Edits to a nanobody designed against a bacterial sigma 54 modulation protein

Target, bacterial sigma 54 modulation protein / S30EA ribosomal protein (possibly one domain of it): MNIDIRAGDLTPTQAREMSTTVRNALRDVGHRIARVVVRVSALAGKRHAARNCVIEVHMTDGHVEYVEERQRRLGSALRRAVRRAWQAAARWVALQLPKRQTLRLPRRQTH

Starting binder and first baseline, numbered sequentially rather than by an antibody scheme: QVQLQESGGGLVQPGGSLRLSCAASGTISTVFDMGWYRQAPGKERELVASIDNNDKPEYAESVEGRFTISRDNVKNTLYLQMNSLKPEDTAMYYCRDEATDSWGQGTQVTVSS

The predicted pose of the binder on its target:
Amino acid sequence: MNIDIRAGDLTPTQAREMSTTVRNALRDVGHRIARVVVRVSALAGKRHAARNCVIEVHMTDGHVEYVEERQRRLGSALRRAVRRAWQAAARWVALQLPKRQTLRLPRRQTH
Amino acid sequence: QVQLQESGGGLVQPGGSLRLSCAASGTISTVFDMGWYRQAPGKERELVASIDNNDKPEYAESVEGRFTISRDNVKNTLYLQMNSLKPEDTAMYYCRDEATDSWGQGTQVTVSS
Repeated sequence: MNIDIRAGDLTPTQAREMSTTVRNALRDVGHRIARVVVRVSALAGKRHAARNCVIEVHMTDGHVEYVEERQRRLGSALRRAVRRAWQAAARWVALQLPKRQTLRLPRRQTH
Repeated sequence: QVQLQESGGGLVQPGGSLRLSCAASGTISTVFDMGWYRQAPGKERELVASIDNNDKPEYAESVEGRFTISRDNVKNTLYLQMNSLKPEDTAMYYCRDEATDSWGQGTQVTVSS
């Protein structure tokens, strides 16, 4: 799993910590993930400064999951975004199982 | 994994001060927040103060102006300076590391007349 952190205002230490966070959050589906792209930006025009965190999960089968989180704080944006990225990837993997039992996926499941 | 240990609690009279410390066993996160929470008997645990990756603090309205959160990244320690303490501040105080979703064991603060 290749992880690409794209943010103009992060230190190398912050980028490394973010990459570790993503890898740990996606560990149990990581063998089905080819690449993860994380984009962090500041949102203009908000009442308070906000962080926008976008995660693209490129699956080994060519499928792409896309999540976007907006929070006041970098850590909150990342944590919420990786949780939703994991949920989306895990749901996709479950749908690809050839077994007798196609999982009945809930409309919105939070883990 | 990060272990957190709170200290500095105790019994104090109204109007008094305490300084809480939270020692982390490892390097404090450069991305995630740290915070102080409190829980009084029979109540839900509530956020008291948090500090972000740029050391920007936020406070619960009930403590703003009286409490100050800070951290020392060399010592890997989070602090809560509590001034002008009131009986309503009586609670178990917990440190939280959002990076690992870790909590300390808590330190008791009792403000008694």

Nothing was measured, and all structures and effects on binding described here are computed predictions.

Candidate 1. The binder received tyrosine in place of Phe32 in CDR1 and threonine in place of Asp52 in CDR2. Phe32 had packed against the target's helical residues Thr21, Gly75, Leu78 and Arg79, and Asp52 against target Arg73. The predicted binding outcome, relative to the baseline, was a large loss. No reliable binding pose emerged. An added hydroxyl in a partly nonpolar site or the removal of a negative charge beside an arginine could have been responsible.

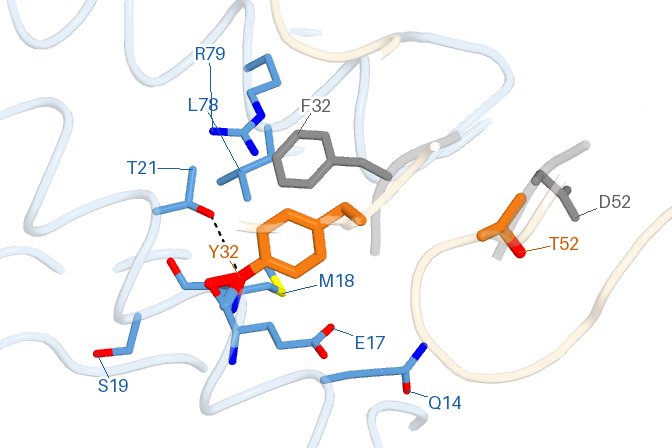
Tyrosine at 32 and threonine at 52 near target Thr21, Leu78 and Arg79, with old side chains gray, new ones orange and target residues blue. Only one of the repeated predictions is pictured each time, with dashes for its possible hydrogen bonds; the description keeps to bonds found in a majority of the models.

Candidate 2. The edits were glutamine in place of Asn53 in CDR2 and alanine in place of Asp101 in CDR3. Asn53 had grazed target Gln14 and Leu74, while Asp101 had no consistent contact. With both applied, predicted binding went down. The binder could not be placed with confidence, and the sparse original contacts did not explain why.

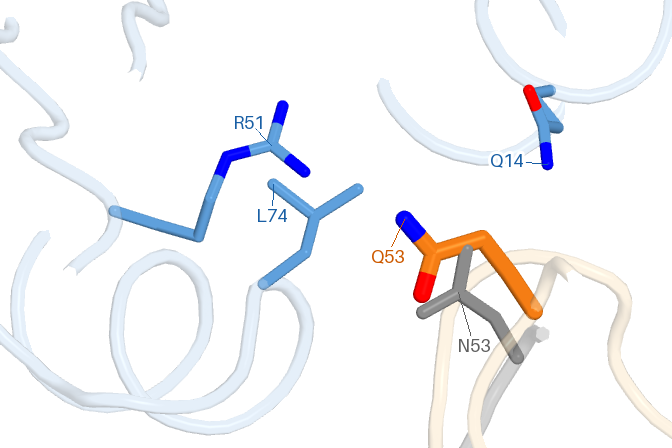
Glutamine in place of Asn53, with target Gln14, Arg51 and Leu74.

Candidate 3. CDR1 received serine in place of Thr30 and phenylalanine in place of Val31. Thr30 had formed backbone hydrogen bonds to target Gln14 and Glu17 and a further hydrogen bond to Glu17. Val31 had packed against target Gln14, Glu17, Met18 and Leu74, with a backbone-to-backbone bond to Gly75. The modelled complex was likely looser than the baseline's. Its pose was uncertain. A bulky ring may have been hard to fit where valine was already closely surrounded, although the serine could also have contributed.

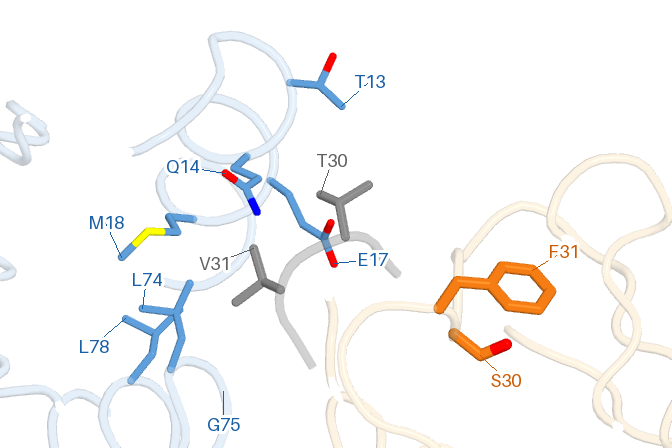
Serine at 30 and phenylalanine at 31, laid onto the earlier design's pose beside target Gln14, Glu17, Met18 and Leu74.

Candidate 4. This candidate carried glutamate in place of Asp33 in CDR1 and methionine in place of Asn53. Asp33 had packed and formed a salt bridge with Arg73 in a target loop, and Asn53 had lightly touched target Gln14 and Leu74. Predicted affinity stood below that of the baseline. No dependable pose was found. Both replacements were longer than the originals, so either may have crowded the interface.

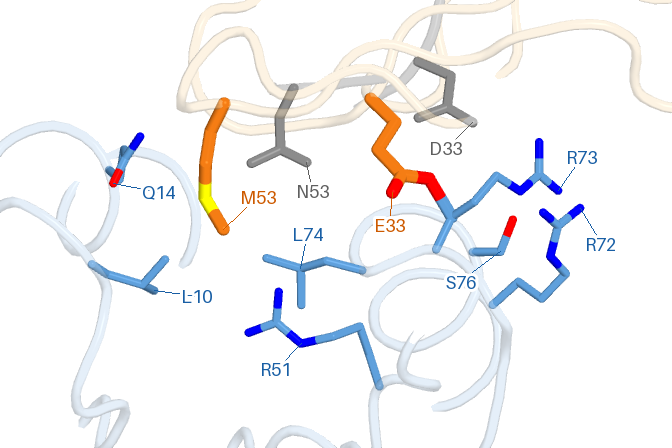
Glutamate at 33 and methionine at 53, with target Gln14, Arg73 and Leu74.

Candidate 5. The edits were valine in place of Thr30, glycine in place of Asn53 and arginine in place of Lys56 in CDR2. Thr30 had hydrogen-bonded to target Gln14 and Glu17, Asn53 had brushed Gln14 and Leu74, and Lys56 had scarcely reached Arg73. The predicted outcome was a large gain over the baseline. Val30 gave up one bond to target Glu17 but kept both backbone bonds and packed against Thr13 and Gln14. Gly53 only grazed target Gln14, Arg56 made a backbone hydrogen bond with target Arg73, and binder Asn54 gained a hydrogen bond to Gln14. Added nonpolar packing and less bulk at 53 may have helped the loops settle, though no edit could be credited alone. All three entered the baseline.

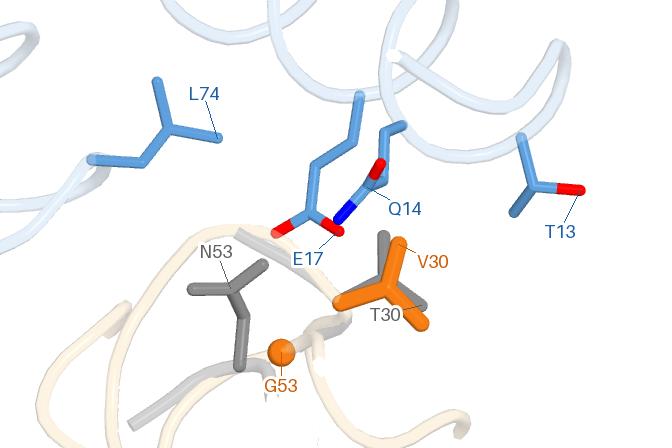
Valine at 30 and glycine at 53, with target Thr13, Gln14, Glu17 and Leu74.

Candidate 6. The single edit was aspartate in place of Asn54, the CDR2 residue that had hydrogen-bonded to target Gln14. With it, predicted binding went up. Asp54 formed a salt bridge with Arg51 on a target strand. Binder Val31 and Gly53 gained backbone bonds to target Glu17 and Gln14, respectively, and Phe32 gained packing on Leu78. Meanwhile, binder Asp52 lost a salt bridge to target Arg73, and Arg56 and Glu98 lost backbone bonds to Arg73 and Arg79, respectively. Adding a negative charge without adding length probably suited the nearby arginine. The edit was carried forward.

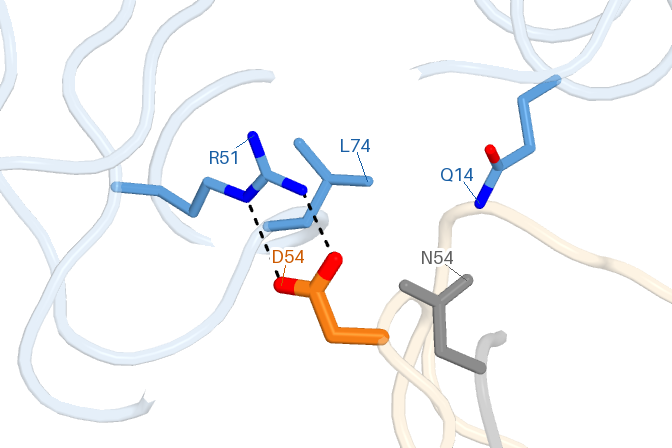
Aspartate in place of Asn54, with target Gln14, Arg51 and Leu74.

Candidate 7. The binder received tyrosine in place of Asp33, which had a salt bridge with target Arg73, and glutamine in place of Ala99 in CDR3, which had grazed target Glu17 and Arg79. The modelled complex was likely looser than the baseline's. Tyr33 only packed against target Arg73, and Gln99 made faint contact with Thr21 and Arg79. Exchanging a short polar partner of the arginine for a large ring was a plausible cause, but was not tested separately.

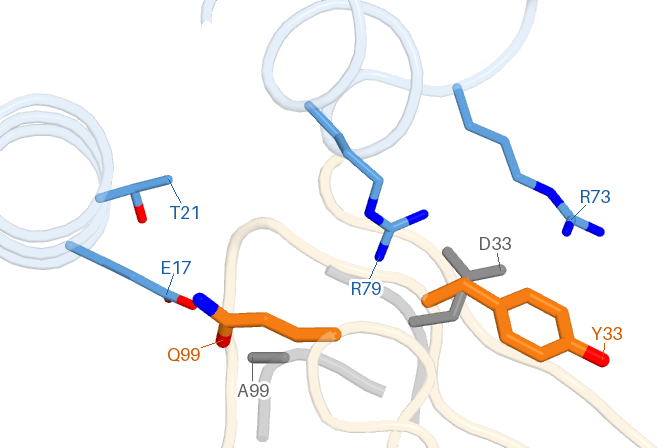
Tyrosine at 33 and glutamine at 99, with target Glu17, Thr21, Arg73 and Arg79.

Candidate 8. Phenylalanine in place of Val31 was tested alone. The valine had packed against target Gln14, Glu17, Met18 and Leu74 and made backbone bonds to Glu17 and Gly75. Predicted affinity stood far below that of the baseline. Phe31 extended its packing to target Gly75 and Leu78, but both backbone bonds disappeared, and binder Phe32 lost its packing on Leu78. The ring seemingly touched more of the target at the expense of the loop's close fit.

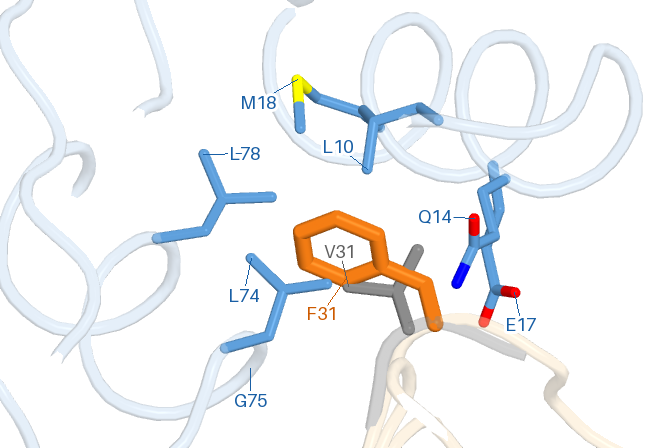
Phenylalanine in place of Val31 among target Gln14, Glu17, Met18, Leu74, Gly75 and Leu78.

Candidate 9. The edits were leucine in place of Met34 in CDR1, which had no consistent target contact, and aspartate in place of Glu98 in CDR3, which had a salt bridge with target Arg79. The predicted outcome was a gain over the baseline. Asp98 kept the salt bridge and added a backbone hydrogen bond with Arg79, while Leu34 made no regular contact. The added bond or an indirect effect of leucine on the shape of CDR1 may have helped. Both edits joined the baseline.

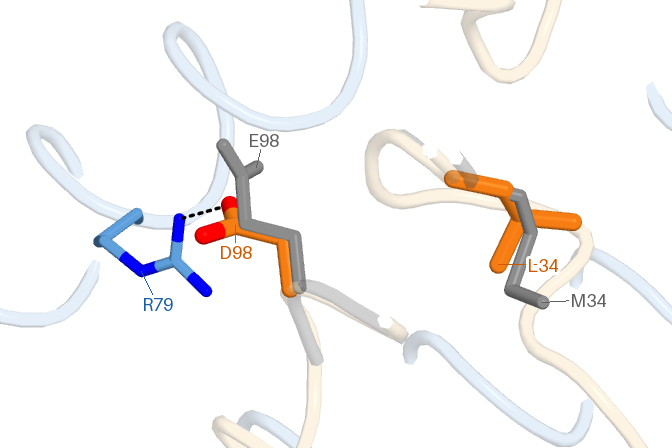
Aspartate at 98 and leucine at 34, with target Arg79.

Candidate 10. This candidate had glycine in place of Ser29 in CDR1 and tyrosine in place of Arg56. Ser29 had hydrogen-bonded to target Glu17, and Arg56 to the backbone of target Arg72. With these edits, predicted binding went down. Gly29 hardly touched Glu17, although binder Val30 gained packing there, and Tyr56 made a backbone bond with target Arg73. Losing either original hydrogen bond could have accounted for the decline.

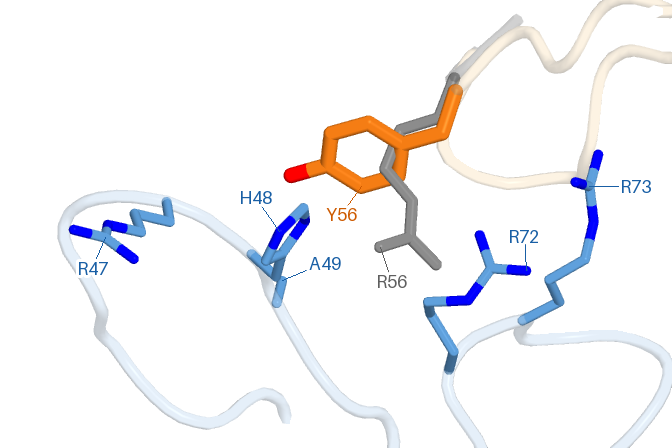
Tyrosine in place of Arg56, with target Ala49, Arg72 and Arg73.

Candidate 11. The edit was glycine in place of Asp54, the salt-bridge partner of target Arg51. The modelled complex was likely looser than the baseline's. Gly54 made no lasting contact, and binder Phe32 lost its packing on target Leu78. This isolated edit supported the inference that the aspartate helped anchor CDR2.

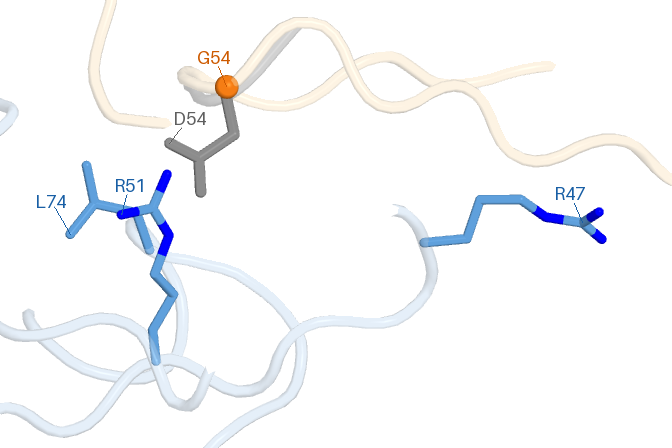
Glycine in place of Asp54, with target Arg47, Arg51 and Leu74.

Candidate 12. CDR2 received aspartate in place of Ser50, which had hydrogen-bonded to target Arg73, and alanine in place of Gly53, which had a backbone bond to target Gln14. Predicted affinity stood about level with that of the baseline. Binder Asp50 and Asp52 both gained salt bridges with Arg73, and Ala53 kept the backbone bond while packing on target Leu74. Arg73 already had acidic partners, so more may have added little. The baseline was retained.

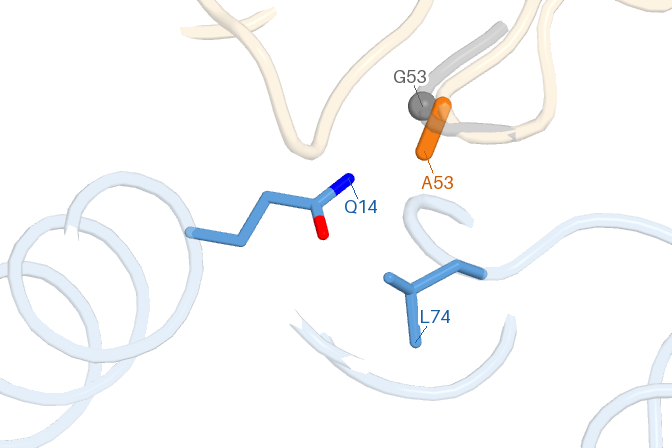
Alanine in place of Gly53, with target Gln14 and Leu74.

Candidate 13. The binder received glutamate in place of Asp54, which had paired with target Arg51. The predicted outcome, relative to the baseline, was a loss. Glu54 preserved that salt bridge, and binder Asp52 gained one with target Arg73, so the contacts did not explain the result. The longer, more flexible side chain may have made the same pairing at greater cost.

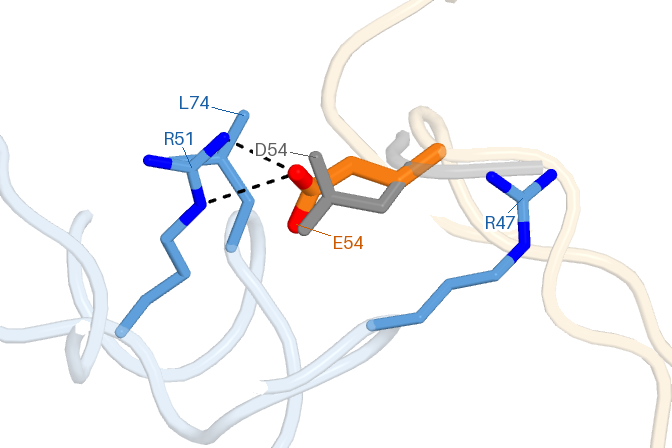
Glutamate in place of Asp54, with target Arg47, Arg51 and Leu74.

Candidate 14. The edits were threonine in place of Asp33 and glutamate in place of Asp98. Asp33 had packed and formed a salt bridge with target Arg73, while Asp98 had a salt bridge and a backbone bond with target Arg79. With both applied, predicted binding stayed roughly flat. Thr33 hydrogen-bonded to Arg73, with which binder Asp52 gained a salt bridge. Glu98 kept both interactions with Arg79 and added packing. Both arginines thus retained acidic partners, which may explain the tolerance. Neither edit was adopted.

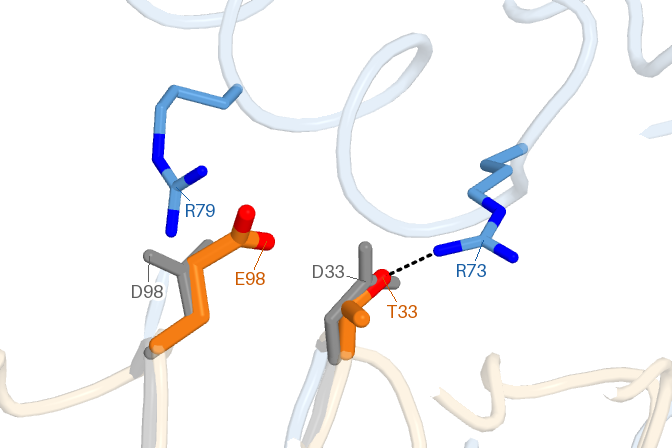
Threonine at 33 and glutamate at 98, with target Arg73 and Arg79.

Candidate 15. This candidate carried glutamate in place of Phe32 and glutamine in place of Ile51 in CDR2. Phe32 had packed against target Thr21, Gly75, Leu78 and Arg79, whereas Ile51 had only brushed Arg73. The modelled complex was likely much looser than the baseline's. No credible pose was obtained. Glutamate probably could not replace the ring's nonpolar packing, even with target Arg79 nearby, and the glutamine may also have disturbed the binder's fold.

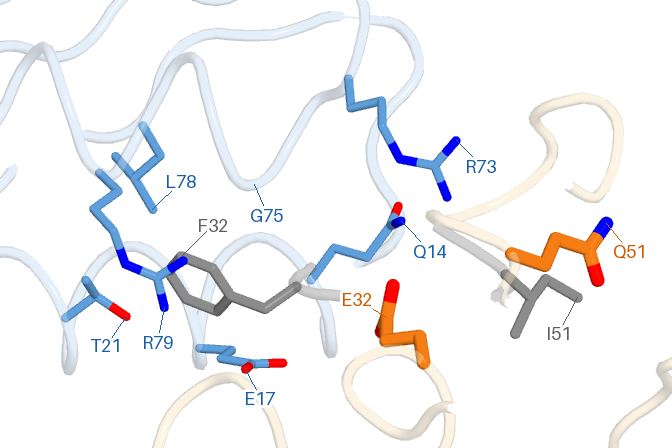
Glutamate at 32 and glutamine at 51, laid onto the earlier design's pose beside target Thr21, Arg73, Leu78 and Arg79.

Candidate 16. The edits were histidine in place of Phe32, which had lain against target Thr21, Gly75, Leu78 and Arg79, and tyrosine in place of Ser50, which had hydrogen-bonded to target Arg73. Predicted affinity stood far below that of the baseline. The pose shifted, leaving His32 without stable contact and Tyr50 packed on Arg73. Binder Ser29 traded its bond to target Glu17 for packing. Val30 lost its packing on target Thr13 and its backbone bond to Gln14, and lay instead against Glu17 and Met18. A more polar ring at 32 or added bulk at 50 may have unseated CDR1.

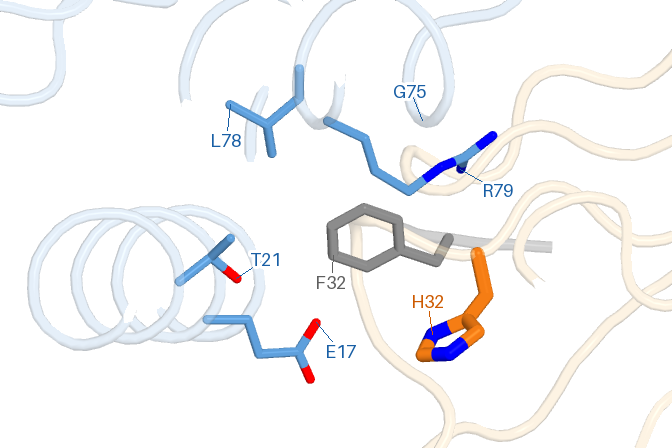
Histidine in place of Phe32, with target Thr21, Gly75, Leu78 and Arg79.

Candidate 17. The binder received tyrosine in place of Ser29, threonine in place of Asp52 and valine in place of Arg56. The original residues had, respectively, hydrogen-bonded to target Glu17, packed on Arg73 and bonded to the backbone of Arg72. The predicted outcome was a large loss against the baseline. In a shifted pose, Tyr29 packed on Glu17, Thr52 packed on Arg73 and Val56 made a backbone bond with Arg73. Binder Val30 lost its hold on target Gln14, and Val31 its packing on Glu17. As in candidate 10, the original hydrogen bonds from 29 and 56 were lost together, which may have loosened both loops.

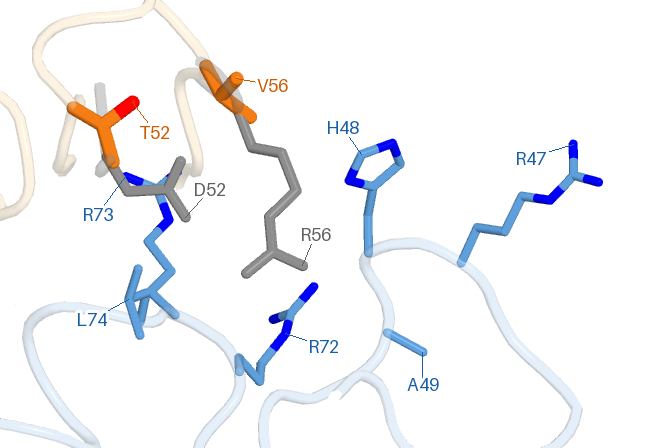
Valine at 56 and threonine at 52, with target Arg72, Arg73 and Leu74.

Candidate 18. The only edit was proline in place of Phe32, whose ring had contacted target Thr21, Gly75, Leu78 and Arg79. With it, predicted binding went down sharply. No pose could be assigned reliably. The loss of the ring's packing was a likely cause, possibly compounded by proline's constraint on the CDR1 backbone.

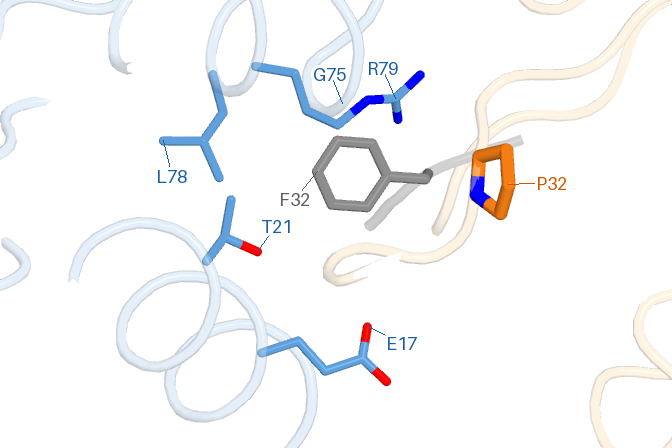
Proline in place of Phe32, with target Thr21, Gly75, Leu78 and Arg79.

Candidate 19. The edits were isoleucine in place of Phe32, tyrosine in place of Asp33 and alanine in place of Ser50. Phe32 had packed on target Thr21, Gly75, Leu78 and Arg79, while Asp33 and Ser50 had held target Arg73 by a salt bridge and a hydrogen bond. The modelled complex was likely much looser than the baseline's. Its pose was unresolved. Branched isoleucine may have fitted poorly in place of a flat ring, but the removal of two polar partners of Arg73 could also have been responsible.

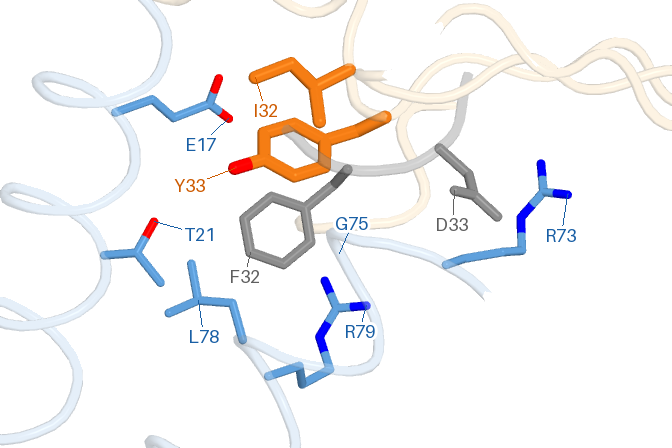
Isoleucine at 32 and tyrosine at 33, laid onto the earlier design's pose beside target Thr21, Arg73, Leu78 and Arg79.

The best design overall was candidate 9, which carried Val30, Leu34, Gly53, Asp54, Arg56 and Asp98. Its interface was modelled with confidence, and its predicted binding was far better than that of the starting binder.

Final sequence: QVQLQESGGGLVQPGGSLRLSCAASGTISVVFDLGWYRQAPGKERELVASIDGDDRPEYAESVEGRFTISRDNVKNTLYLQMNSLKPEDTAMYYCRDDATDSWGQGTQVTVSS

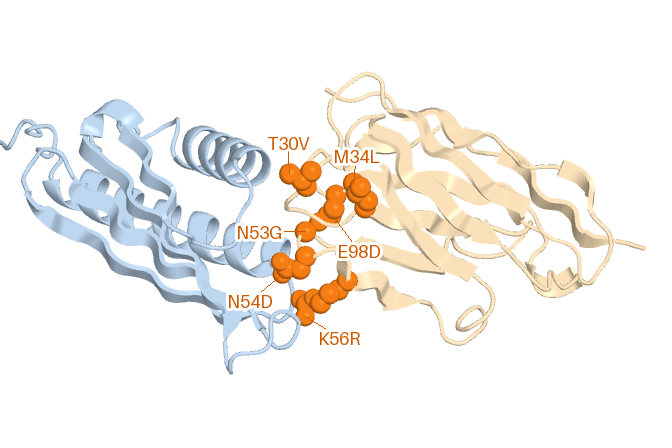
The whole final complex, with the target pale blue, the binder pale orange and side chains that differ from the start shown as orange spheres.

Against this target, the predictions favored a closely fitted, nonpolar CDR1 on the helices. Binder Val30 packed on target Thr13 and Gln14, and compact Val31 lay against Met18 and Leu74 while keeping backbone bonds to Glu17 and Gly75. Phe32 covered target Thr21, Gly75, Leu78 and Arg79. Every candidate that replaced it fared far worse, although only proline was tested alone.

Around this core, the predictions favored acidic and polar partners for the target's arginines. The clearest case was binder position 54 opposite target Arg51, where aspartate outperformed asparagine, glycine and glutamate. Binder Asp33, Ser50, Asp52 and Glu58 surrounded target Arg73, with Glu58 also bridging to Arg72, and Asp98 paired with target Arg79. Threonine at 33 and glutamate at 98 were tolerated together. Small residues appeared to suit position 53, and the hydrogen bonds from binder Ser29 to target Glu17 and from Arg56 to the Arg72 backbone seemed worth keeping. The predictions argued against a bulky ring at 31, replacement of Phe32 and a longer acid at 54 and, less certainly because other edits accompanied them, against large side chains at 33, 50 and 53.